Client: My target is enterobactin synthetase component F from Enterobacteriaceae, possibly just one domain of it, and my binder is an antibody Fv.

Target sequence: MALAYALRERGVQPGDSVAVALPRSVFLTLALHGIVEAGAAWLPLDTGYPDDRLRMMLEDAQPKLLITTQAQLARFHDIPGMEYLCYSQPLTGQ

Starting Fv: VH: QVQLQQSGADLVRPGASVKLSCTASGFTYRHGEFHWVKQRPEQGLEWIGRIYPYNGGAKYAPKFQDKATLTADTSSNTAYLQLSSLTSEDTAVYYCGRRERQISWGQGTTLTVSS VL: DIVMTQSQKLMSTSVGDRVSITCKASQIVDFNLAWYQQKPGQSPKPLIYLAIFRSTGVPDRFTGSGSGTDFTLTINNVQSDDLADYFCLQTFSVVSTFGAGTKLELK

Computed backbone of the complex, before any changes:
Amino acid sequence: MALAYALRERGVQPGDSVAVALPRSVFLTLALHGIVEAGAAWLPLDTGYPDDRLRMMLEDAQPKLLITTQAQLARFHDIPGMEYLCYSQPLTGQ
Amino acid sequence: QVQLQQSGADLVRPGASVKLSCTASGFTYRHGEFHWVKQRPEQGLEWIGRIYPYNGGAKYAPKFQDKATLTADTSSNTAYLQLSSLTSEDTAVYYCGRRERQISWGQGTTLTVSS
Amino acid sequence: DIVMTQSQKLMSTSVGDRVSITCKASQIVDFNLAWYQQKPGQSPKPLIYLAIFRSTGVPDRFTGSGSGTDFTLTINNVQSDDLADYFCLQTFSVVSTFGAGTKLELK
């Protein structure tokens, strides 16, 4: 899976957590499998939750990386220390 | 606000090694990575590499693979850039940065390699 | 490595003009693109992150646009204080790369 490789290349290690804010779809399932394949824990964020709740979850958990879409980026772009990966598009060269 | 304090200017001989330091404070993300950038006089910015301090995982631009070594000390929130086998081409200002939303840069360290 | 091309090395403008500085990636970098301003003798100053969002304290006459491979920094109503070098940086790959920079000067 190209996603697991991309996660490792961004410094994700076993024991790290990776958040996922994707609509319910095959991409969500593929993202969760990629995170597990990288040896990381996953933090699912239901995109239907209010922004305040999602922000609190991210601030509390401080995951290594957030997998999301460009459309969701407006909700999460200003979280300090957060690194973002778009997964609604093929990952280039990975 | 992330604040970065870099070590002072250094003057070294060709062939030597030098270790530059960068101490971060005021950050909210405990896993934030440090970045290092080189800028020769009147020239653009060259990315050297980055390091995640919690596990020491480093990545380098190919040009710097055999020149630079990045280390970090989480207890002091300090990142280090070691440059080896110095030549006049290593004369530059070196910036360290730490990422929150974007990378914020320190004041820079001037390194002069003079025979 | 992903090559970031800023095709314009030098741009001459006048106060009050609208200027667009371009940056093209050799591969898709999605939204992982930042813009920096650097004045002589100073460290780079963040302007735009994630392609389109202004950093704190950046005037709204600076706007970022684009995604994927083609990115633009637009400066509306150029001020004399905007004379600087402008660099794009991609952080999509674990090996980040800068564009070569675009110098903005007055006519």
């Amino acid at each position: 899976m190209a996603l697991a490789y991309a996660l490792r290349e961004r410094g994700v290690q076993p024991g790290d957590s990776v958040a996922v804010a994707l609509p319910r779809s095959v991409f969500l399932t593929l993202a969760l499998h990629g995170i597990v394949e990288a040896g990381a824990a996953w933090l699912p964020l239901d995109t239907g939750y209010p922004d305040d709740r999602l922000r609190m979850m991210l601030e509390d958990a401080q995951p290594k990386l957030l997998i999301t879409t460009q459309a969701q980026l407006a909700r999460f772009h200003d979280i300090p220390g957060m690194e973002y990966l778009c997964y609604s598009q093929p990952l280039t060269g990975q | 606000q992330v604040q970065l304090q870099q070590s002072g200017a250094d003057l070294v001989r060709p062939g030597a090694s030098v270790k530059l330091s960068c101490t971060a404070s005021g950050f909210t993300y405990r896993h934030g990575e440090f970045h290092w950038v080189k800028q020769r006089p009147e020239q653009g910015l060259e990315w050297i590499g980055r390091i995640y301090p919690y596990n020491g995982g480093a990545k380098y631009a190919p040009k710097f693979q055999d020149k630079a070594t990045l280390t970090a000390d989480t207890s002091s929130n300090t990142a280090y850039l070691q440059l080896s086998s110095l030549t006049s081409e290593d004369t530059a200002v070196y910036y360290c940065g730490r990422r929150e939303r974007q990378i914020s840069w320190g004041q820079g360290t001037t390194l002069t390699v003079s025979s | 490595d992903i090559v970031m091309t800023q095709s314009q090395k030098l741009m001459s403008t006048s106060v009050g003009d609208r200027v667009s500085i371009t940056c093209k990636a050799s591969q898709i970098v999605d939204f992982n693109l930042a813009w920096y301003q650097q004045k002589p003798g100073q460290s780079p100053k963040p302007l735009i992150y994630l392609a389109i969002f202004r950093s704190t304290g950046v005037p709204d006459r600076f706007t970022g646009s684009g995604s994927g491979t083609d990115f633009t920094l637009t400066i509306n109503n150029v001020q004399s204080d905007d004379l600087a070098d402008y660099f794009c940086l991609q952080t999509f790959s674990v090996v980040s790369t800068f564009g070569a920079g675009t110098k903005l000067e007055l006519k």

Where does the antibody sit?

Consultant: The heavy chain meets the target around Gln13, Gln62 to Lys64, and Asp78 to Glu83. The light chain covers helical Glu9, Arg10 and Leu73, loop residue His77, and the strand from Tyr84 to Cys86. Every structure and binding outcome here comes from modelling, not measurement. Numbering is sequential along each chain; antibody residues are marked heavy or light, and unmarked residues are the target's.

Client: Step 1 makes light D30E, Y49S and F53L. The aspartate rests against Cys86, the tyrosine hydrogen-bonds to His77, and the phenylalanine covers Leu73 and His77. What happens?

Consultant: Predicted binding is far weaker, so the starting design remains the current lead. No reliable pose emerges. Removing both rings beside His77 may be costly, but the edits cannot be judged separately.

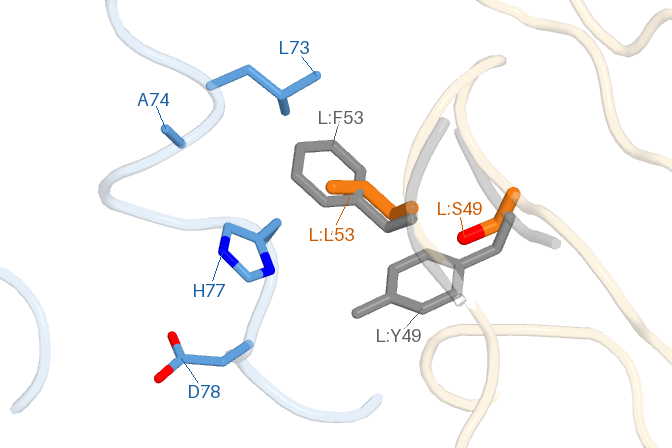
Light F53L and Y49S near Leu73 and His77, with old side chains gray, new ones orange and target residues blue. Throughout, dashed lines are the polar contacts of just the one model drawn; the text counts only contacts that most of the models share.

Client: Step 2 combines heavy R50S and K59Y with light F92Y. The arginine hydrogen-bonds to Glu9's backbone, the lysine forms a salt bridge with Glu9, and the phenylalanine's backbone bonds to Arg10.

Consultant: This ranks better and becomes the current lead. Heavy Ser50 makes no lasting contact, heavy Tyr59 hydrogen-bonds to Gln13, and light Tyr92 keeps its backbone bond while packing against Arg10. Light Val94 gains a backbone bond with Glu9. Together, these gains seem to outweigh the lost contacts.

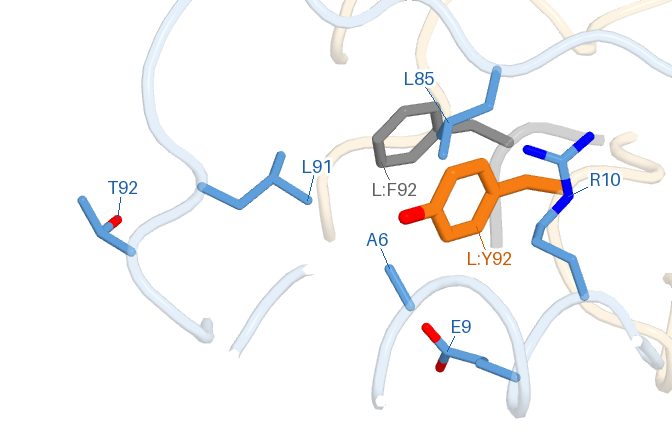
Light F92Y beside Glu9, Arg10 and Leu85.

Client: Step 3 tries heavy Y54W and R101A. The tyrosine grazes Asp16; the arginine lies against Asp78 and Pro80 and bonds to Asp78's backbone.

Consultant: Predicted binding is reduced. The tryptophan only brushes Lys64, the alanine retains just the packing against Asp78, and heavy-chain bonds to the Gln62 and Pro63 backbone disappear. Losing a positive charge near acidic Asp78 may contribute.

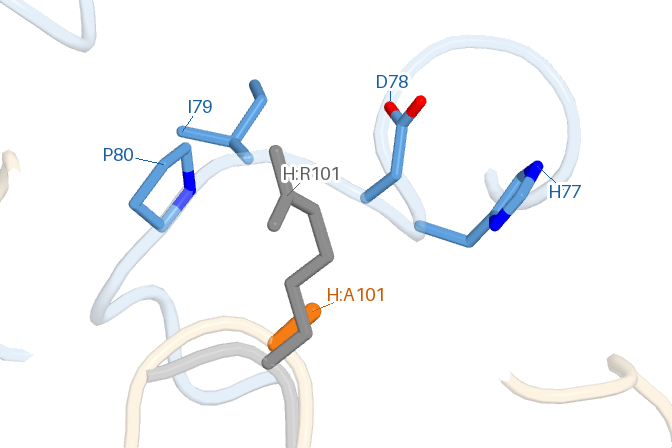
Heavy R101A beside Asp78 and Pro80.

Client: What about step 4, heavy R30K and R99K with light N32L? Heavy Arg30 bonds to Gln62, and light Asn32 to Arg10. Heavy Arg99 pairs with Glu83 and bonds to the Gly81 and Met82 backbone.

Consultant: It ranks worse. Heavy Lys30 still contacts Gln62, while the leucine scarcely reaches Arg10 and Tyr84. Heavy Lys99 keeps the salt bridge but drops the backbone bonds, suggesting that arginine's branched tip offers more than charge.

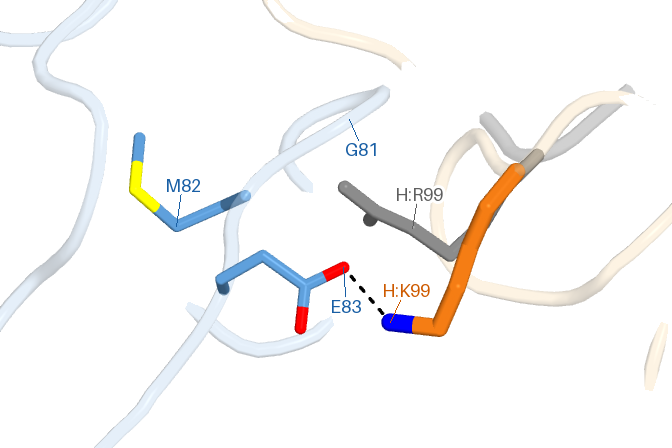
Heavy R99K near Gly81, Met82 and Glu83.

Client: Step 5 brings light L50P, F53V and S93P. The leucine contacts His77 and Tyr84, the phenylalanine covers Leu73, Ala74 and His77, and the serine skims Glu9.

Consultant: By the model, this is far less likely to bind, and its placement is uncertain. Prolines restrict the backbone and could distort both loops, while valine offers less surface for packing.

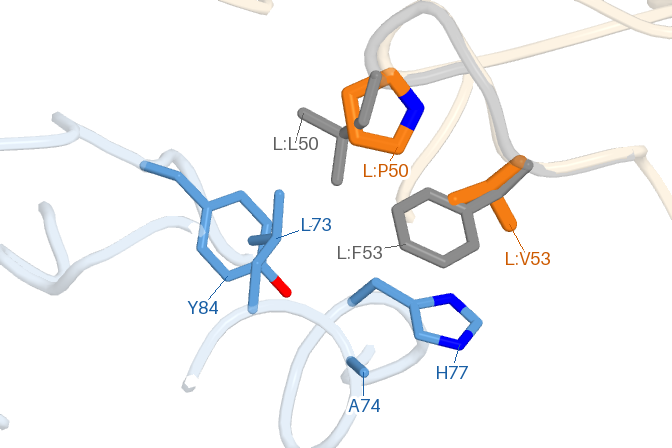
Light L50P and F53V laid onto the earlier pose, near Leu73, His77 and Tyr84.

Client: In step 6, heavy N55L accompanies light F31L and Y92G. The asparagine bonds to Gln13, the phenylalanine touches Gln70, Leu73 and Cys86, and the tyrosine sits against Arg10.

Consultant: The design ranks far worse, with no dependable pose to inspect. Losing two aromatic side chains plausibly strips away packing, and glycine may loosen its loop.

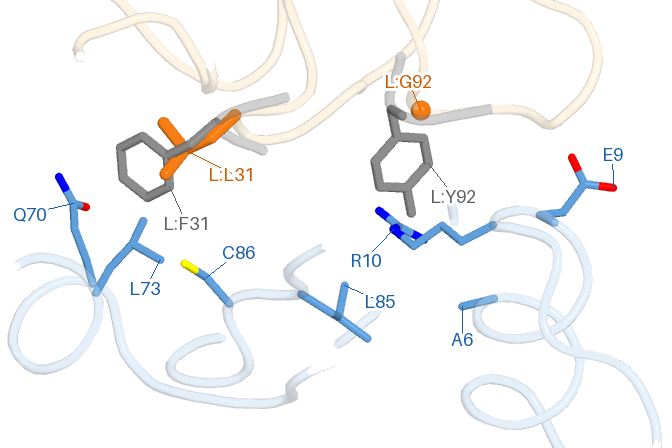
Light F31L and Y92G with Arg10, Leu73 and Cys86.

Client: Step 7 makes light F31Y, N32Y and F53V. These positions currently meet Gln70, Leu73 and Cys86; Arg10; and Leu73, Ala74 and His77, respectively.

Consultant: It is expected to be a much weaker binder. The model cannot settle on a complex, so crowding by the tyrosines and lost cover over Leu73 are only guesses.

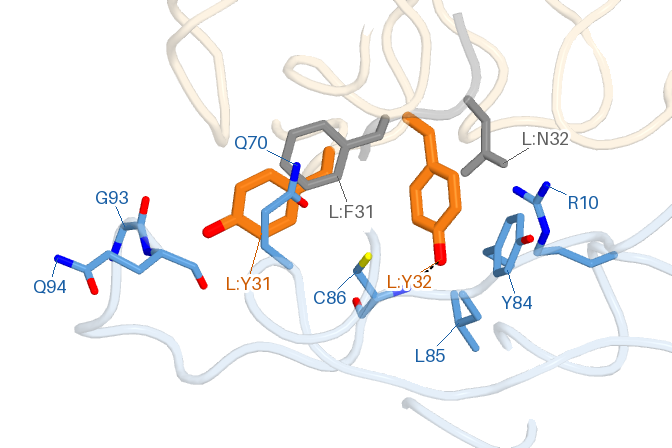
Light F31Y and N32Y near Arg10, Gln70 and Tyr84.

Client: Step 8 pairs heavy Y29L with N55Q. The tyrosine bonds to the Gln62 and Pro63 backbone and leans on Pro80 and Gly81; the asparagine bonds to Gln13.

Consultant: Predicted binding is weaker. Leucine preserves packing against Pro80 and Gly81, but its side chain cannot hydrogen-bond. The glutamine merely grazes Lys64, and heavy Tyr59 also releases Gln13. The missing polar contacts probably matter.

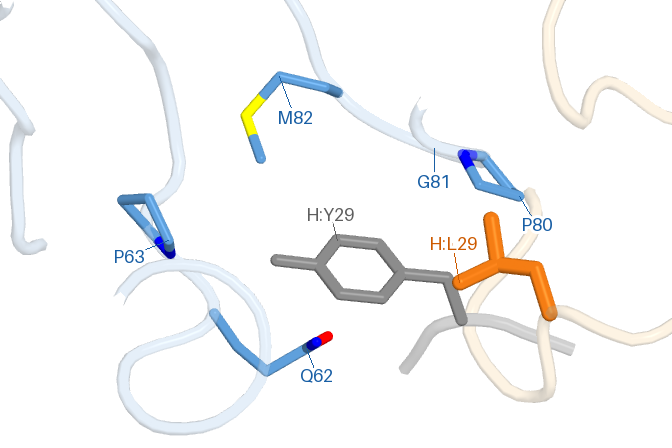
Heavy Y29L among Gln62, Pro63, Pro80 and Gly81.

Client: And step 9, heavy Y52H with light Y49L? The heavy tyrosine packs against Lys64, while the light one both touches and hydrogen-bonds to His77.

Consultant: Predicted binding is greatly reduced. The new histidine has no stable contact, the leucine hardly reaches His77, and bonds to the Gln62 and Pro63 backbone vanish. The smaller replacements may be unable to span the gaps.

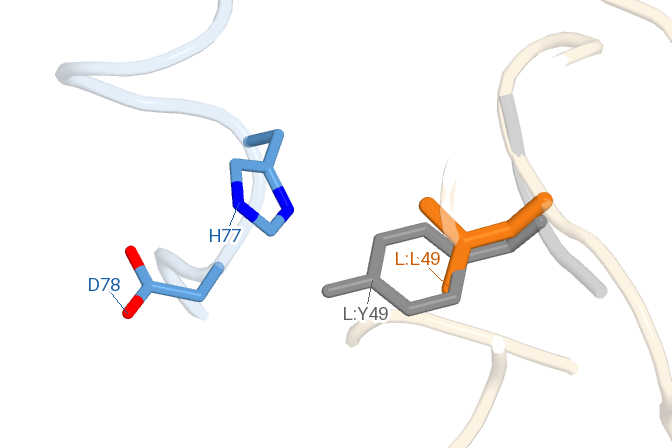
Light Y49L beside His77 and Asp78.

Client: Step 10 tries heavy E100D and R101K with light F53Y. The glutamate touches Pro80 and shares a backbone bond with Gly81. The arginine contacts Asp78 and Pro80, and the phenylalanine covers Leu73, Ala74 and His77.

Consultant: Predicted binding is stronger, making this the current lead. Heavy Asp100 keeps the Gly81 bond, heavy Lys101 rests on Asp78, and light Tyr53 covers Leu73 and His77. Heavy His31 gains packing against Lys64, though heavy Tyr59 loses its Gln13 bond. Both charges and the ring are preserved, but the contacts do not clearly explain the gain.

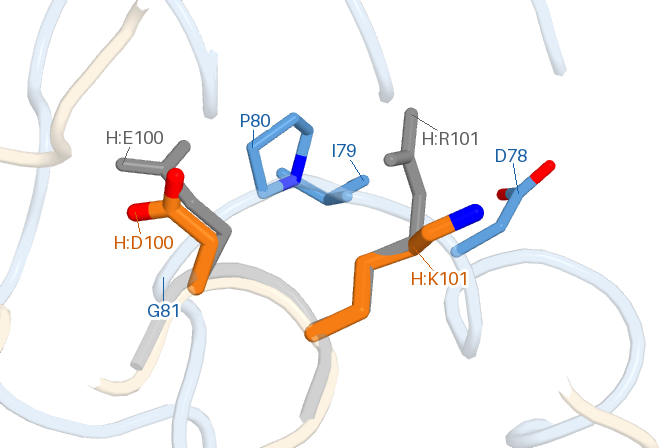
Heavy R101K and E100D along Asp78, Pro80 and Gly81.

Client: Step 11 makes heavy E33Q and light S93K. The glutamate sits close to Glu83, and the serine lies against Glu9.

Consultant: Predicted binding is improved, and both edits join the current lead. Heavy Gln33 hydrogen-bonds to Glu83, and light Lys93 forms a salt bridge with Glu9, while several other contacts rearrange. One edit likely relieves repulsion between acids and the other adds attraction, though their shares are unknown.

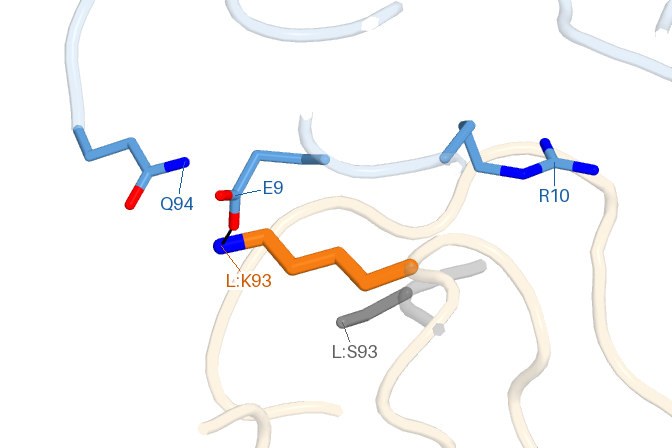
Light S93K beside Glu9 and Arg10.

Client: Step 12 combines heavy Y59K with light N32L and A51L. In the current lead, the tyrosine touches Gly11 and again bonds to Gln13, the asparagine bonds to Tyr84's backbone, and the alanine has no consistent contact.

Consultant: This ranks far worse. The lysine finds no steady partner, light Leu32 packs against Tyr84 without bonding, and light Leu51 just brushes Gln70. The added nonpolar surface apparently cannot replace the hydrogen bonds.

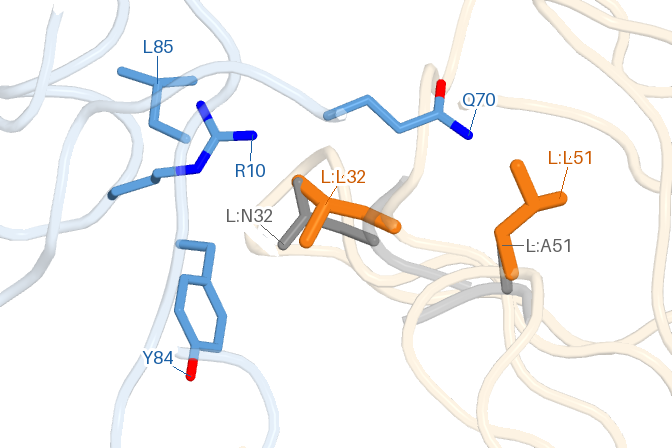
Light N32L and A51L near Gln70 and Tyr84.

Client: Step 13 has heavy Y52R with light D30Y and Y53F. Heavy Tyr52 rests on Lys64 and light Asp30 on Cys86. Light Tyr53 covers Leu73 and His77 and now bonds to Ala74's backbone.

Consultant: The model makes it less likely to bind. Light Tyr30 spreads across Leu85, Cys86 and Tyr87, but the arginine puts positive charge beside Lys64, and light Phe53 packs without the Ala74 bond. Heavy Tyr54 also loses its bonds to Asp16 and Lys64. Repulsion and lost bonds could both contribute.

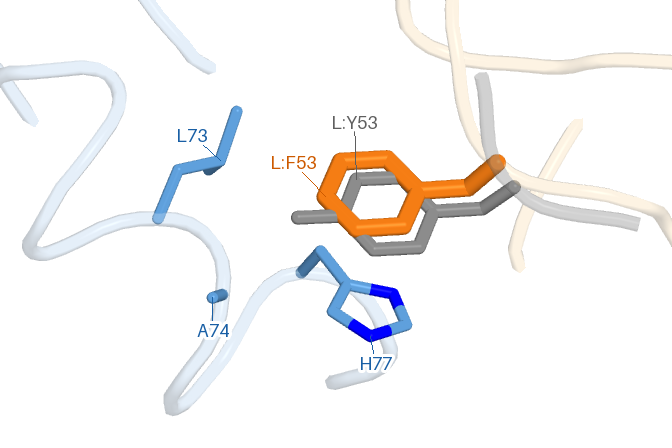
Light Y53F with Leu73, Ala74 and His77.

Client: Step 14 uses heavy R99N with light D30Y and K93S. The arginine forms a salt bridge with Glu83, the aspartate touches Cys86, and the lysine pairs with Glu9.

Consultant: A weaker binder is expected. The tyrosine packs against Leu85, but the asparagine and serine make only glancing contacts. Giving up both salt bridges is the likeliest cause.

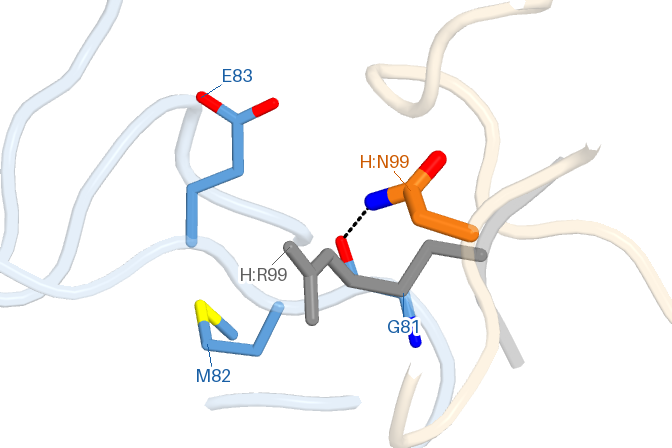
Heavy R99N beside Gly81 and Glu83.

Client: How does step 15 fare, with heavy Y29L and light Y49L and L50W? Heavy Tyr29 bonds to the Gln62 and Pro63 backbone, light Tyr49 bonds to His77, and light Leu50 sits among Leu73, His77 and Tyr84.

Consultant: Predicted binding is much weaker, and the pose shifts. The tryptophan keeps those neighbours and adds a backbone bond to Gln70, but neither new leucine holds a contact. Its bulk, the missing tyrosines, or both may displace the antibody.

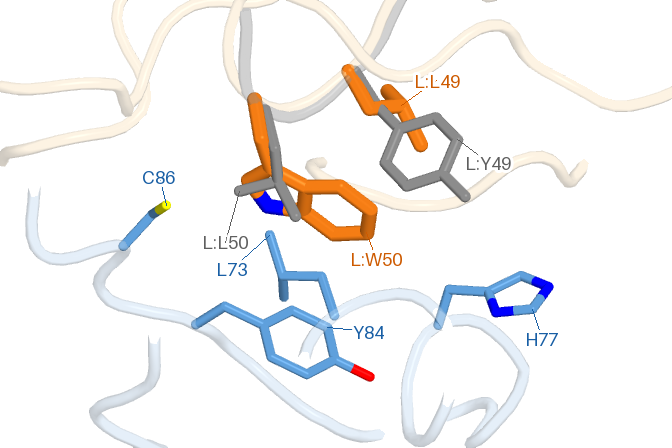
Light L50W and Y49L near Leu73, His77 and Tyr84, with the old binder laid onto the new pose.

Client: Step 16 makes heavy Y54Q with light L50M and Y92F. Heavy Tyr54 bonds to Asp16 and Lys64, and the leucine meets Leu73, His77 and Tyr84. Light Tyr92 touches Leu85 and bonds through its backbone to Arg10.

Consultant: It ranks much worse. The phenylalanine keeps those contacts and adds Tyr87, but the glutamine disengages and the methionine misses His77, so the latter two edits seem more likely to be responsible.

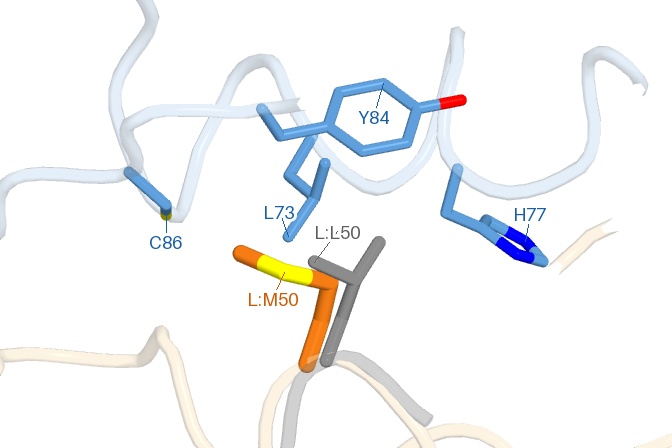
Light L50M among Leu73, His77 and Tyr84.

Client: Step 17 tries heavy Y29W with light F31L and Y53E. Heavy Tyr29 contacts Gln62, Pro63 and Gly81. Light Phe31 spans Gln70, Leu73 and Tyr84 through Cys86, and light Tyr53 meets Leu73, Ala74 and His77.

Consultant: Predicted binding is sharply reduced. The tryptophan packs more widely but loses the Gln62 bond. The leucine retains only Gln70 and Cys86, and the glutamate only His77. Withdrawing both rings from hydrophobic Leu73 may outweigh any added packing.

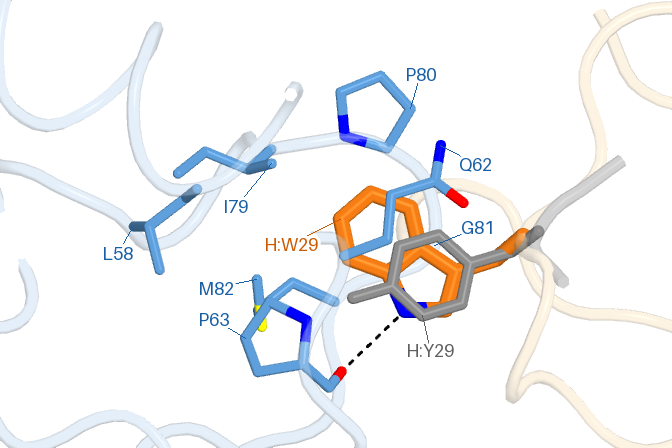
Heavy Y29W near Gln62, Pro63 and Pro80.

Client: Step 18 combines heavy Y29S with light D30M and N32V. The tyrosine bonds to the Gln62 and Pro63 backbone, the aspartate touches Cys86, and the asparagine bonds to Tyr84's backbone.

Consultant: By the model, binding is far less likely, and no trustworthy pose appears. Both chains may have lost their hold on the target's backbone.

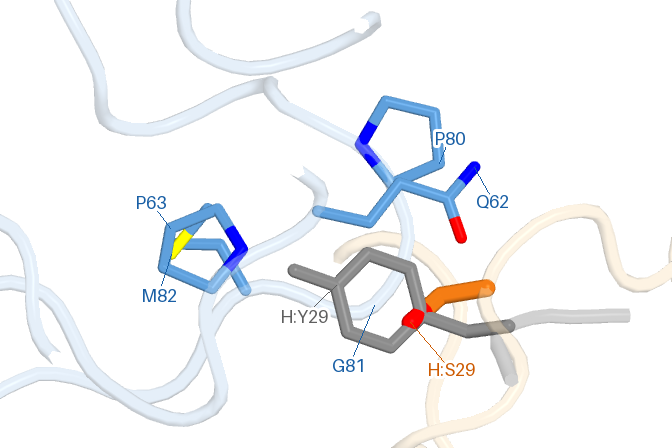
Heavy Y29S with Gln62, Pro63 and Gly81.

Client: Which design ranks best overall?

Consultant: The one from step 11, which ranks far better than the start and has a confidently predicted interface. It carries heavy E33Q, R50S, K59Y, E100D and R101K, plus light F53Y, F92Y and S93K.

Its sequence: VH: QVQLQQSGADLVRPGASVKLSCTASGFTYRHGQFHWVKQRPEQGLEWIGSIYPYNGGAYYAPKFQDKATLTADTSSNTAYLQLSSLTSEDTAVYYCGRRDKQISWGQGTTLTVSS VL: DIVMTQSQKLMSTSVGDRVSITCKASQIVDFNLAWYQQKPGQSPKPLIYLAIYRSTGVPDRFTGSGSGTDFTLTINNVQSDDLADYFCLQTYKVVSTFGAGTKLELK

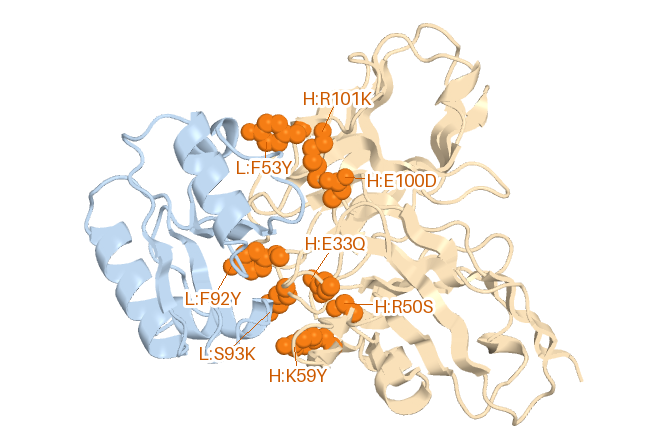
The whole final complex, target pale blue and binder pale orange, with side chains that differ from the start as orange spheres.

Client: What does this target want from a binder?

Consultant: Because the edits come in groups, individual preferences are inferences. The predictions favor matched charges: heavy Arg99 and neutral heavy Gln33 at Glu83, light Lys93 at Glu9, and a basic side chain at heavy 101 near Asp78.

Across Leu73, His77 and Tyr84, they favor aromatic light Phe31, Tyr49 and Tyr53 around compact light Leu50, with light Tyr92 beside Arg10 and Leu85. They also favor side chains that hydrogen-bond to the target's backbone, namely heavy Tyr29 at Gln62 and Pro63 and light Asn32 at Tyr84. Heavy Tyr52, Tyr54 and Tyr59 supply packing and hydrogen bonds around Lys64, Asp16 and Gln13.

The predictions disfavor trading these rings for smaller side chains, placing like charges beside Lys64 or Glu83, and putting proline or glycine at the light-chain contact positions tried. Added bulk generally fails to rescue predicted binding when hydrogen bonds or salt bridges are lost alongside it.